Replacements in an antibody Fv against a Brevibacillus DUF910 family protein

Target, a DUF910 family protein from Brevibacillus: MSDRNTFHLPEFLRRFQIMIYTGDPLGDWLMIEDEIRDLLTSKVIDKEEFSLAMKEIDKRKRMYADETQ

Starting Fv, with each chain numbered sequentially: VH: QVQLVQSGGGVVQPGRSLKLSCLASGYDITDYPTNWVKQRPGRGLEWIGRINPKIDFIHYNQDFKDRFTISRDKSKNTLYLQMNSLRPEDTAVYYCAREYNLYIADWGQGTLVTVSS VL: DIQMTQSPSTLSASVGDRVTITCKASENIADLLSWYQQKPGKAPKLLIYGASSLQTGVPSRFSGSGSGTDFTLTISSLQPDDFATYYCGQYSLLPETFGQGTKVEVK

Folding the sequences together gives this model.
Amino acid sequence: MSDRNTFHLPEFLRRFQIMIYTGDPLGDWLMIEDEIRDLLTSKVIDKEEFSLAMKEIDKRKRMYADETQ
Amino acid sequence: QVQLVQSGGGVVQPGRSLKLSCLASGYDITDYPTNWVKQRPGRGLEWIGRINPKIDFIHYNQDFKDRFTISRDKSKNTLYLQMNSLRPEDTAVYYCAREYNLYIADWGQGTLVTVSS
Amino acid sequence: DIQMTQSPSTLSASVGDRVTITCKASENIADLLSWYQQKPGKAPKLLIYGASSLQTGVPSRFSGSGSGTDFTLTISSLQPDDFATYYCGQYSLLPETFGQGTKVEVK
Repeated sequence: MSDRNTFHLPEFLRRFQIMIYTGDPLGDWLMIEDEIRDLLTSKVIDKEEFSLAMKEIDKRKRMYADETQ
Repeated sequence: QVQLVQSGGGVVQPGRSLKLSCLASGYDITDYPTNWVKQRPGRGLEWIGRINPKIDFIHYNQDFKDRFTISRDKSKNTLYLQMNSLRPEDTAVYYCAREYNLYIADWGQGTLVTVSS
Repeated sequence: DIQMTQSPSTLSASVGDRVTITCKASENIADLLSWYQQKPGKAPKLLIYGASSLQTGVPSRFSGSGSGTDFTLTISSLQPDDFATYYCGQYSLLPETFGQGTKVEVK
């Protein structure tokens, strides 16, 4: 069940109770990335899940940069 | 455009200290982690550490943890590497670099530090 | 710490050649690998992130592949601007670690 098409970032964040909403989207993503790294370091998630989460975050950060132009 | 302009290097004697500076422009340093990387002449790259400047949290490579300190000044949009008790093996080019999504993306031009008696 | 082993250490090539550089991780890093190009006296430049994603502004002749422990950087047709040293780096676990580099030089 590690298929890229079945990974859903909002559900992943909810599962681990990562709820960060400060009104600063880039700062929020930075804090979320560090929380997810802590999950990997603690072996709560594996490297494949970590990669999938980071790719989804990267997409959203790049879309945000495009929209703010 | 993203730029990191480095300064503060030079020639120093063993046992002395240096503070390297990394001035960022084109972005707010609190939005992205900054990494420091060492490159000795003719050798590869060695990661020193990174700072998450939003929460002022730092990860260090254990090889550097005792002698090197990473810090930032948000009002000057500047990152620092404090290097203490310098040894000849610390002779290297030191880079600061902006991290994008965990990977190091944008590098400063590097600062040469030479430690010799 | 995760060790990164590049091969070859030095590669002699001519303009137009297909160049392949390999990078091997001491443990599974998924696709959390980047490739950098460095010219003498210059800072490294990001080419590839996520093992295969091309950084903005990097020519399409560069490509990356691999997952797990074995990775490859390919230059499909070497250009004069591509003579440089190349490094892989892993960012799955801290400390981040890099290969020792591959120098691509004129034949």

All structures and binding effects described here were predicted by computation, not measured.

The first variant, heavy p.Arg50Phe/p.Tyr103Met, was predicted to be very harmful. Heavy Arg50 had formed a salt bridge with target Asp34, and heavy Tyr103 a hydrogen bond with target Arg62. The variant could not be placed reliably on the target, plausibly because nonpolar side chains could reproduce neither interaction.

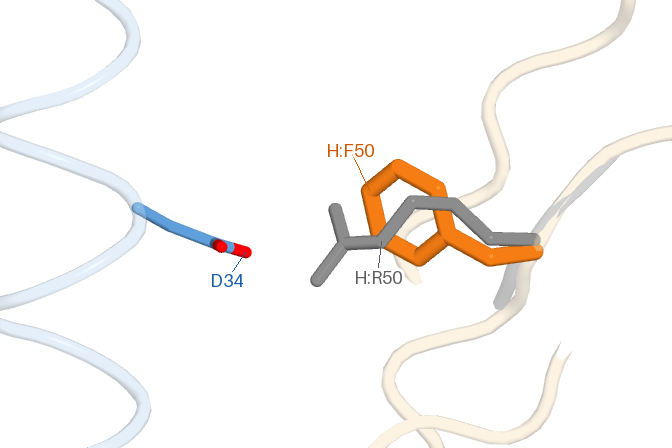
Heavy p.Arg50Phe beside target Asp34, with the old side chain gray, the new one orange and the target blue. Each close-up shows one of several predicted models, with close polar atoms joined by dashes; the discussion ignores those that don't recur across predictions.

Light p.Ala30Lys/p.Leu32Tyr was much less likely to bind than the starting design, by the model. Light Ala30 had rested against target Lys47, and light Leu32 against target Phe50 and Ser51. No dependable arrangement emerged. Repulsion between lysines or crowding by the larger tyrosine could have been responsible.

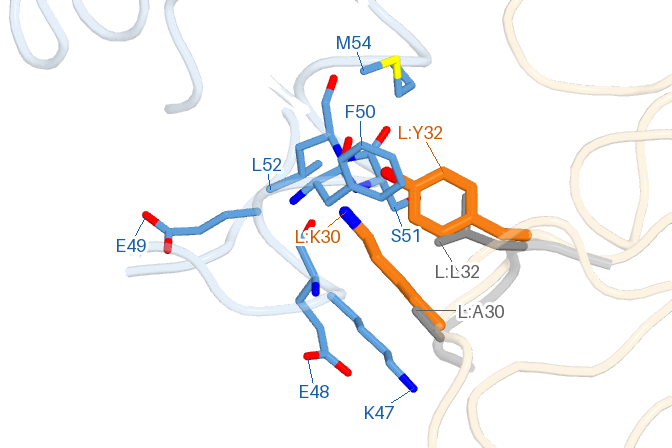
Light p.Ala30Lys/p.Leu32Tyr overlaid on the earlier pose, near target Lys47, Phe50 and Ser51.

Light p.Ser92Phe/p.Leu94Gln was computed to be unfavorable. Where light Ser92 had touched target Lys47, phenylalanine also reached target Leu40 and Phe50 and made a backbone hydrogen bond to target Arg37. Light Gln94 kept the leucine's contact with that arginine. However, light Asn28 lost its hydrogen bond to target Glu48, light Ala30 left target Lys47, and heavy Asn101 left target Met54. The ring may have been accommodated at the expense of other contacts.

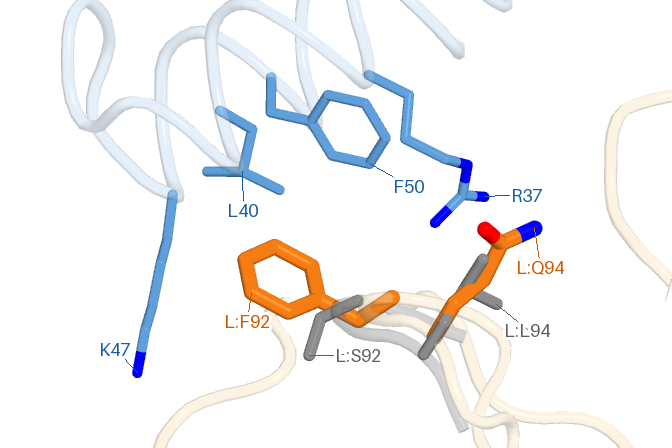
Light p.Ser92Phe/p.Leu94Gln with target Arg37, Leu40, Lys47 and Phe50.

Heavy p.Tyr100Asp/light p.Ile29Asn was expected to enhance affinity, and it replaced the starting design as the current lead. Heavy Tyr100 had lain against target Arg62 and hydrogen-bonded through its backbone to target Lys61. Aspartate gave up both contacts and sat near the like charge of target Asp58, while light residue 29 only grazed target Lys47 before and after. These contacts did not explain the gain.

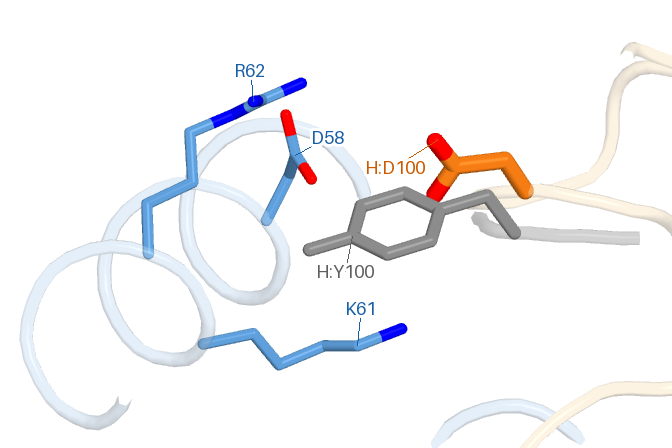
Heavy p.Tyr100Asp with target Asp58, Lys61 and Arg62.

With heavy p.Arg50His/p.Asn52Arg, the Fv was expected to be a far weaker binder than the current lead. Both original residues had engaged target Asp34, heavy Arg50 by a salt bridge and heavy Asn52 by a hydrogen bond, and the asparagine had also touched target Leu30. No convincing complex was found, suggesting that an arginine at the nearby position could not stand in for this pair.

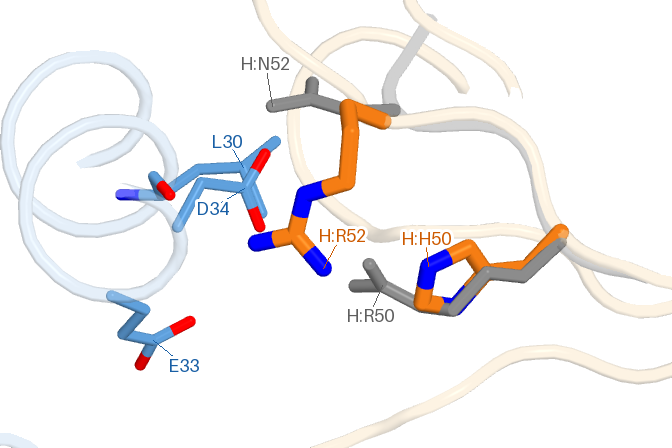
Heavy p.Arg50His/p.Asn52Arg overlaid on the earlier pose, near target Leu30, Glu33 and Asp34.

Heavy p.Pro33Ala/light p.Ala30Val was predicted to be helpful, and both replacements were carried forward. Heavy Ala33 only brushed target Leu30, against which proline had packed, while light Val30 kept the alanine's contacts with target Lys47 and Glu48. The new interactions lay elsewhere. Heavy Asp31 hydrogen-bonded to the backbone of target Gly27, heavy Lys54 reached target Met31, and heavy Asp100 formed a salt bridge with target Lys61. Removing proline may have let the heavy loops settle, although the larger valine could also have adjusted the fit.

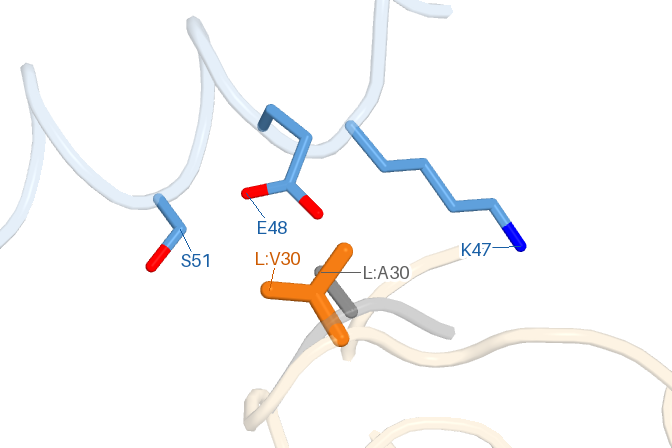
Light p.Ala30Val with target Lys47, Glu48 and Ser51.

Heavy p.Tyr32Arg/light p.Ser92Asn was computed to be strongly unfavorable. In the current lead, heavy Tyr32 lightly touched target Leu26 and Leu30, while light Ser92 hydrogen-bonded to target Lys47 and, through its backbone, to target Arg37. The variant's placement was uncertain. A charge beside two leucines and disturbance of the serine's bonds were both possible causes.

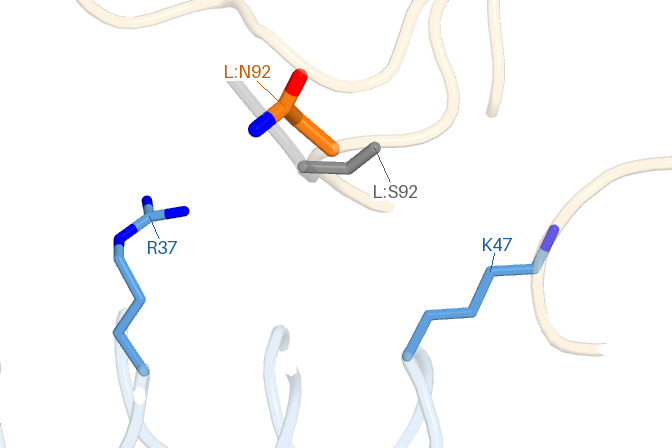
Light p.Ser92Asn with target Arg37 and Lys47.

For heavy p.Asn52Trp/light p.Asn29Gln, binding was much less likely by the model, and no clear binding mode emerged. Light Asn29 had scarcely reached target Lys47, whereas heavy Asn52 had fitted against target Leu30 and bonded to target Asp34. That made the bulky tryptophan the likelier cause, though it was not tested alone.

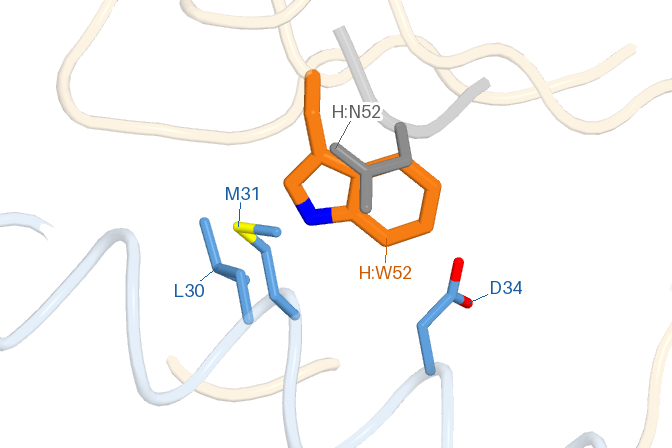
Heavy p.Asn52Trp with target Leu30, Met31 and Asp34.

Heavy p.Lys54Thr/p.Asn101His was expected to reduce affinity sharply. Heavy Thr54 touched target Asp24 and Gly27, but lacked the lysine's salt bridge to that aspartate and its contact with target Met31. Heavy His101 retained a hydrogen bond to target Glu33 and traded one with the backbone of target Met54 for one with target Asp58. The Fv shifted, bringing heavy Arg50 near the like charge of target Arg37 and breaking the bonds from heavy Asp31 and Asn52 to target Gly27 and Asp34. The contacts gained apparently did not compensate.

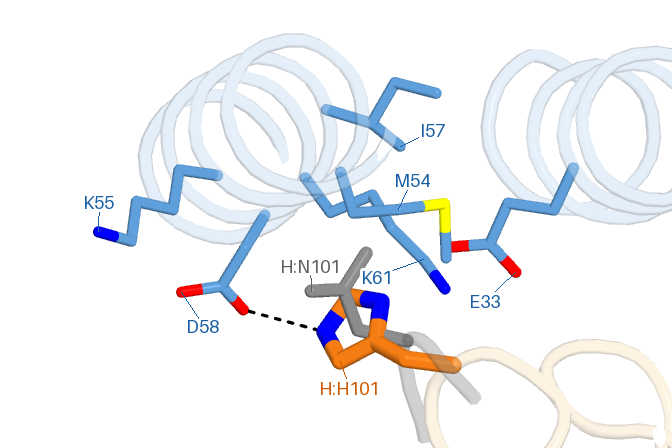
Heavy p.Asn101His with target Glu33, Met54 and Asp58.

Heavy p.Asn52Glu/light p.Ser92Lys was predicted to be severely harmful. It put an acid where heavy Asn52 had bonded to target Asp34, and a base where light Ser92 had bonded to target Lys47. Repulsion at either site was a reasonable inference, but there was no trustworthy structure to confirm it.

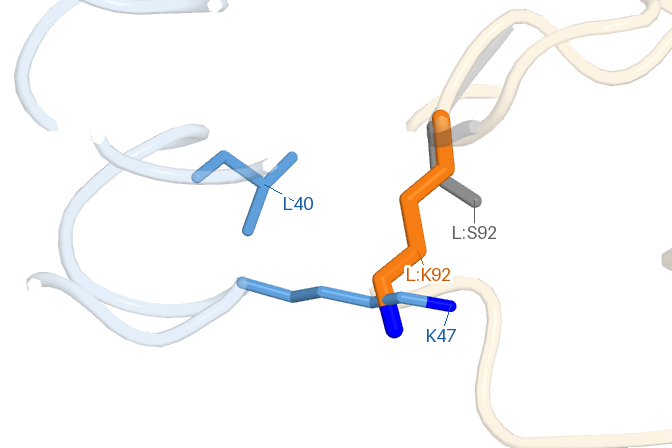
Light p.Ser92Lys overlaid on the earlier pose, near target Leu40 and Lys47.

Heavy p.Asp100Ser/light p.Leu94Val was expected to give a much weaker binder. Heavy Asp100 had paired with target Lys61, and light Leu94 had leaned on target Arg37. Neither smaller side chain held a consistent contact. Light Tyr49, Ser92 and Leu93 also lost interactions with target Arg62, Arg37 and Leu40, respectively, which suggested a wider loosening.

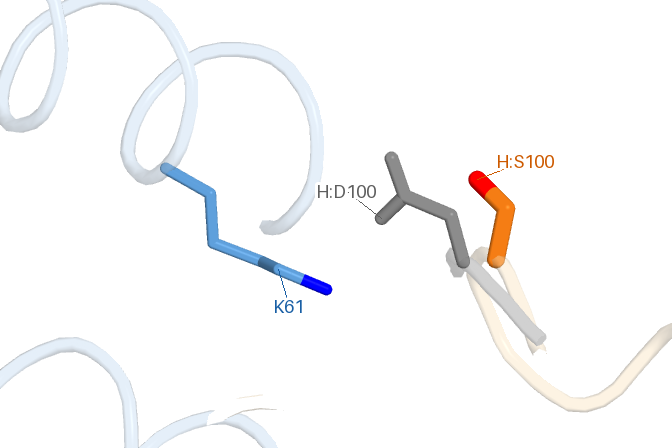
Heavy p.Asp100Ser with target Lys61.

Heavy p.Asn52Glu/p.Lys54Ala was computed to be highly unfavorable. The original residues had bonded to target Asp34 and Asp24, and the variant docked differently. Heavy Glu52 now paired with target Lys61 close to target Glu33, and heavy Ala54 touched target Lys61 and Arg62. Adding a negative charge while removing a positive one probably made this loop a poor match for its acidic patch.

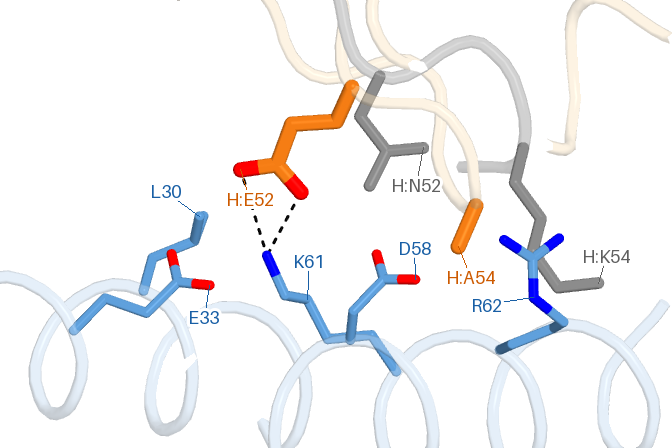
Heavy p.Asn52Glu/p.Lys54Ala near target Glu33, Lys61 and Arg62, with the old binder overlaid on the new pose.

Heavy p.Leu102Asn/light p.Ser92Leu was more likely to bind, by the model, and became the current lead. Heavy residue 102 exchanged nonpolar contacts with target Phe50 and Met54 for a hydrogen bond to target Arg37. Light Leu92 kept its backbone bond to that arginine and lay against target Lys47 and Phe50, without the serine's bond to the lysine. Leucine may thus have taken over covering the phenylalanine while asparagine added a polar link. The gain came even though light Leu93 left target Leu40 and Lys47, and heavy Asp100 approached the like charge of target Glu33.

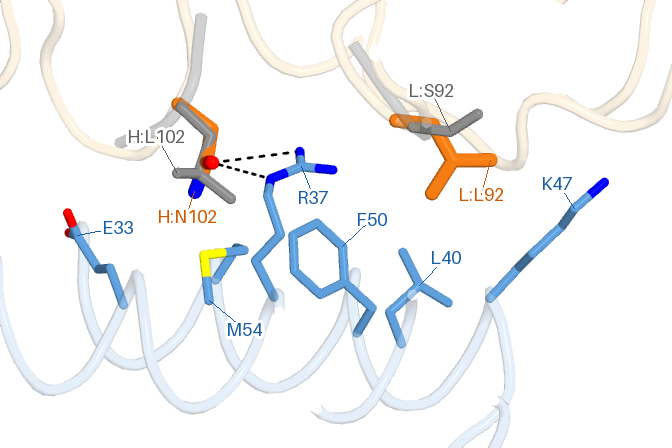
Heavy p.Leu102Asn/light p.Ser92Leu with target Arg37, Lys47, Phe50 and Met54.

Heavy p.Asp100Glu/light p.Asn29Ile was expected to reduce affinity greatly. The Fv took a different orientation, and heavy Glu100 lacked the aspartate's salt bridge to target Lys61. Light residue 29, restored to isoleucine, had no persistent contact in either form. The acid's length may have mattered, or light Asn29 may have helped indirectly by shaping its loop.

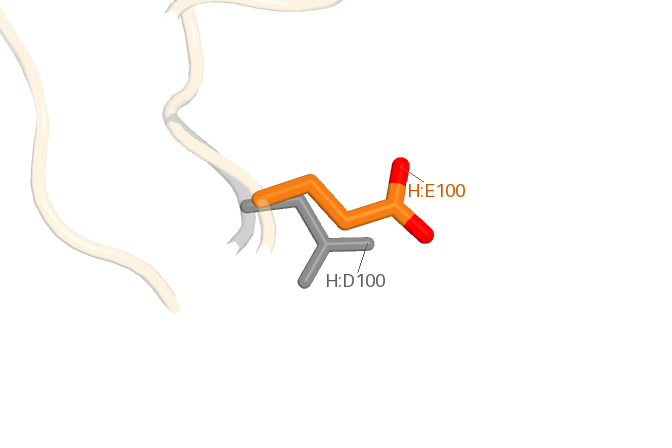
Heavy p.Asp100Glu, with the old binder overlaid on the new pose.

Heavy p.Arg50Lys/p.Tyr103Phe was predicted to be very harmful. The salt bridge to target Asp34 and the hydrogen bond to target Arg62 both disappeared, and neither new residue engaged the target steadily. Lysine kept the charge but not arginine's reach or forked tip, and phenylalanine kept the ring but not the hydroxyl. Either difference could have accounted for the loss.

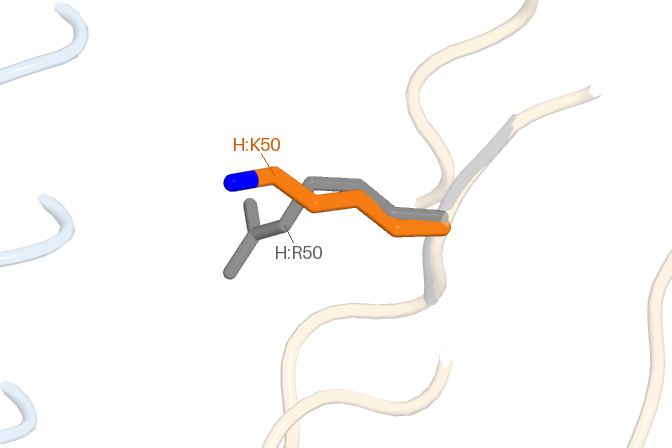
Heavy p.Arg50Lys, with the old binder overlaid on the new pose.

Heavy p.Asn102Met/light p.Tyr91Glu made binding far less likely, by the model. Heavy Asn102 and the backbone of light Tyr91 had both hydrogen-bonded to target Arg37. In a rearranged complex, both positions instead made backbone bonds to target Lys47, and the methionine lay against target Leu40, Thr41 and Lys47. Losing the bonds around the arginine may have unseated the Fv.

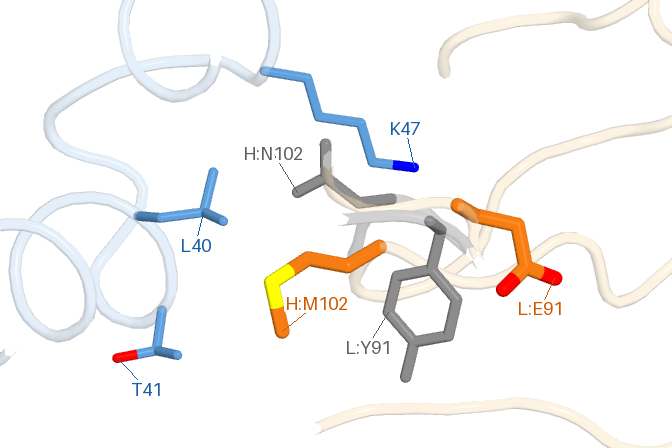
Heavy p.Asn102Met/light p.Tyr91Glu near target Leu40, Thr41 and Lys47, with the old binder overlaid on the new pose.

The best design overall carried heavy p.Pro33Ala/p.Tyr100Asp/p.Leu102Asn and light p.Ile29Asn/p.Ala30Val/p.Ser92Leu. It was expected to be a far stronger binder than the starting Fv, and its interface was modelled with confidence.

Final sequence: VH: QVQLVQSGGGVVQPGRSLKLSCLASGYDITDYATNWVKQRPGRGLEWIGRINPKIDFIHYNQDFKDRFTISRDKSKNTLYLQMNSLRPEDTAVYYCAREDNNYIADWGQGTLVTVSS VL: DIQMTQSPSTLSASVGDRVTITCKASENNVDLLSWYQQKPGKAPKLLIYGASSLQTGVPSRFSGSGSGTDFTLTISSLQPDDFATYYCGQYLLLPETFGQGTKVEVK

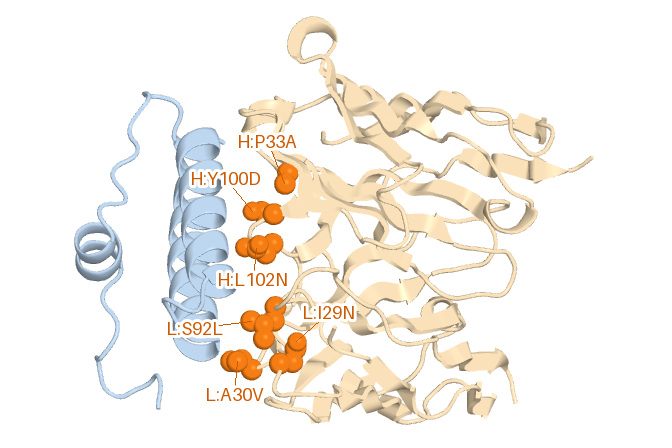
The whole final complex, with the target pale blue, the binder pale orange and side chains that differ from the start as orange spheres.

The predictions favored closely matched polar partners for the target's charged residues. Among the acids, target Asp34 was met by heavy Arg50 and Asn52, target Asp24 by heavy Lys54, and target Glu33 by heavy Asn101. Among the bases, target Lys61 paired with the short acid at heavy 100, and target Arg62 hydrogen-bonded with heavy Tyr103 and light Tyr49 and Gln55. Target Arg37 was held by heavy Asn102 and the backbone of light residues 91 and 92, with light Leu94 alongside. Around target Lys47, Phe50 and Ser51, the preference was for medium-sized aliphatic side chains, namely light Val30, Leu32 and Leu92.

The predictions disfavored variants that replaced heavy Arg50 or Lys54, put bulk or charge at heavy 52, removed the hydroxyl of heavy Tyr103, brought lysine near target Lys47, or placed aromatic rings at light 32 or 92. Because every variant carried two replacements, each preference at a single position remained an inference.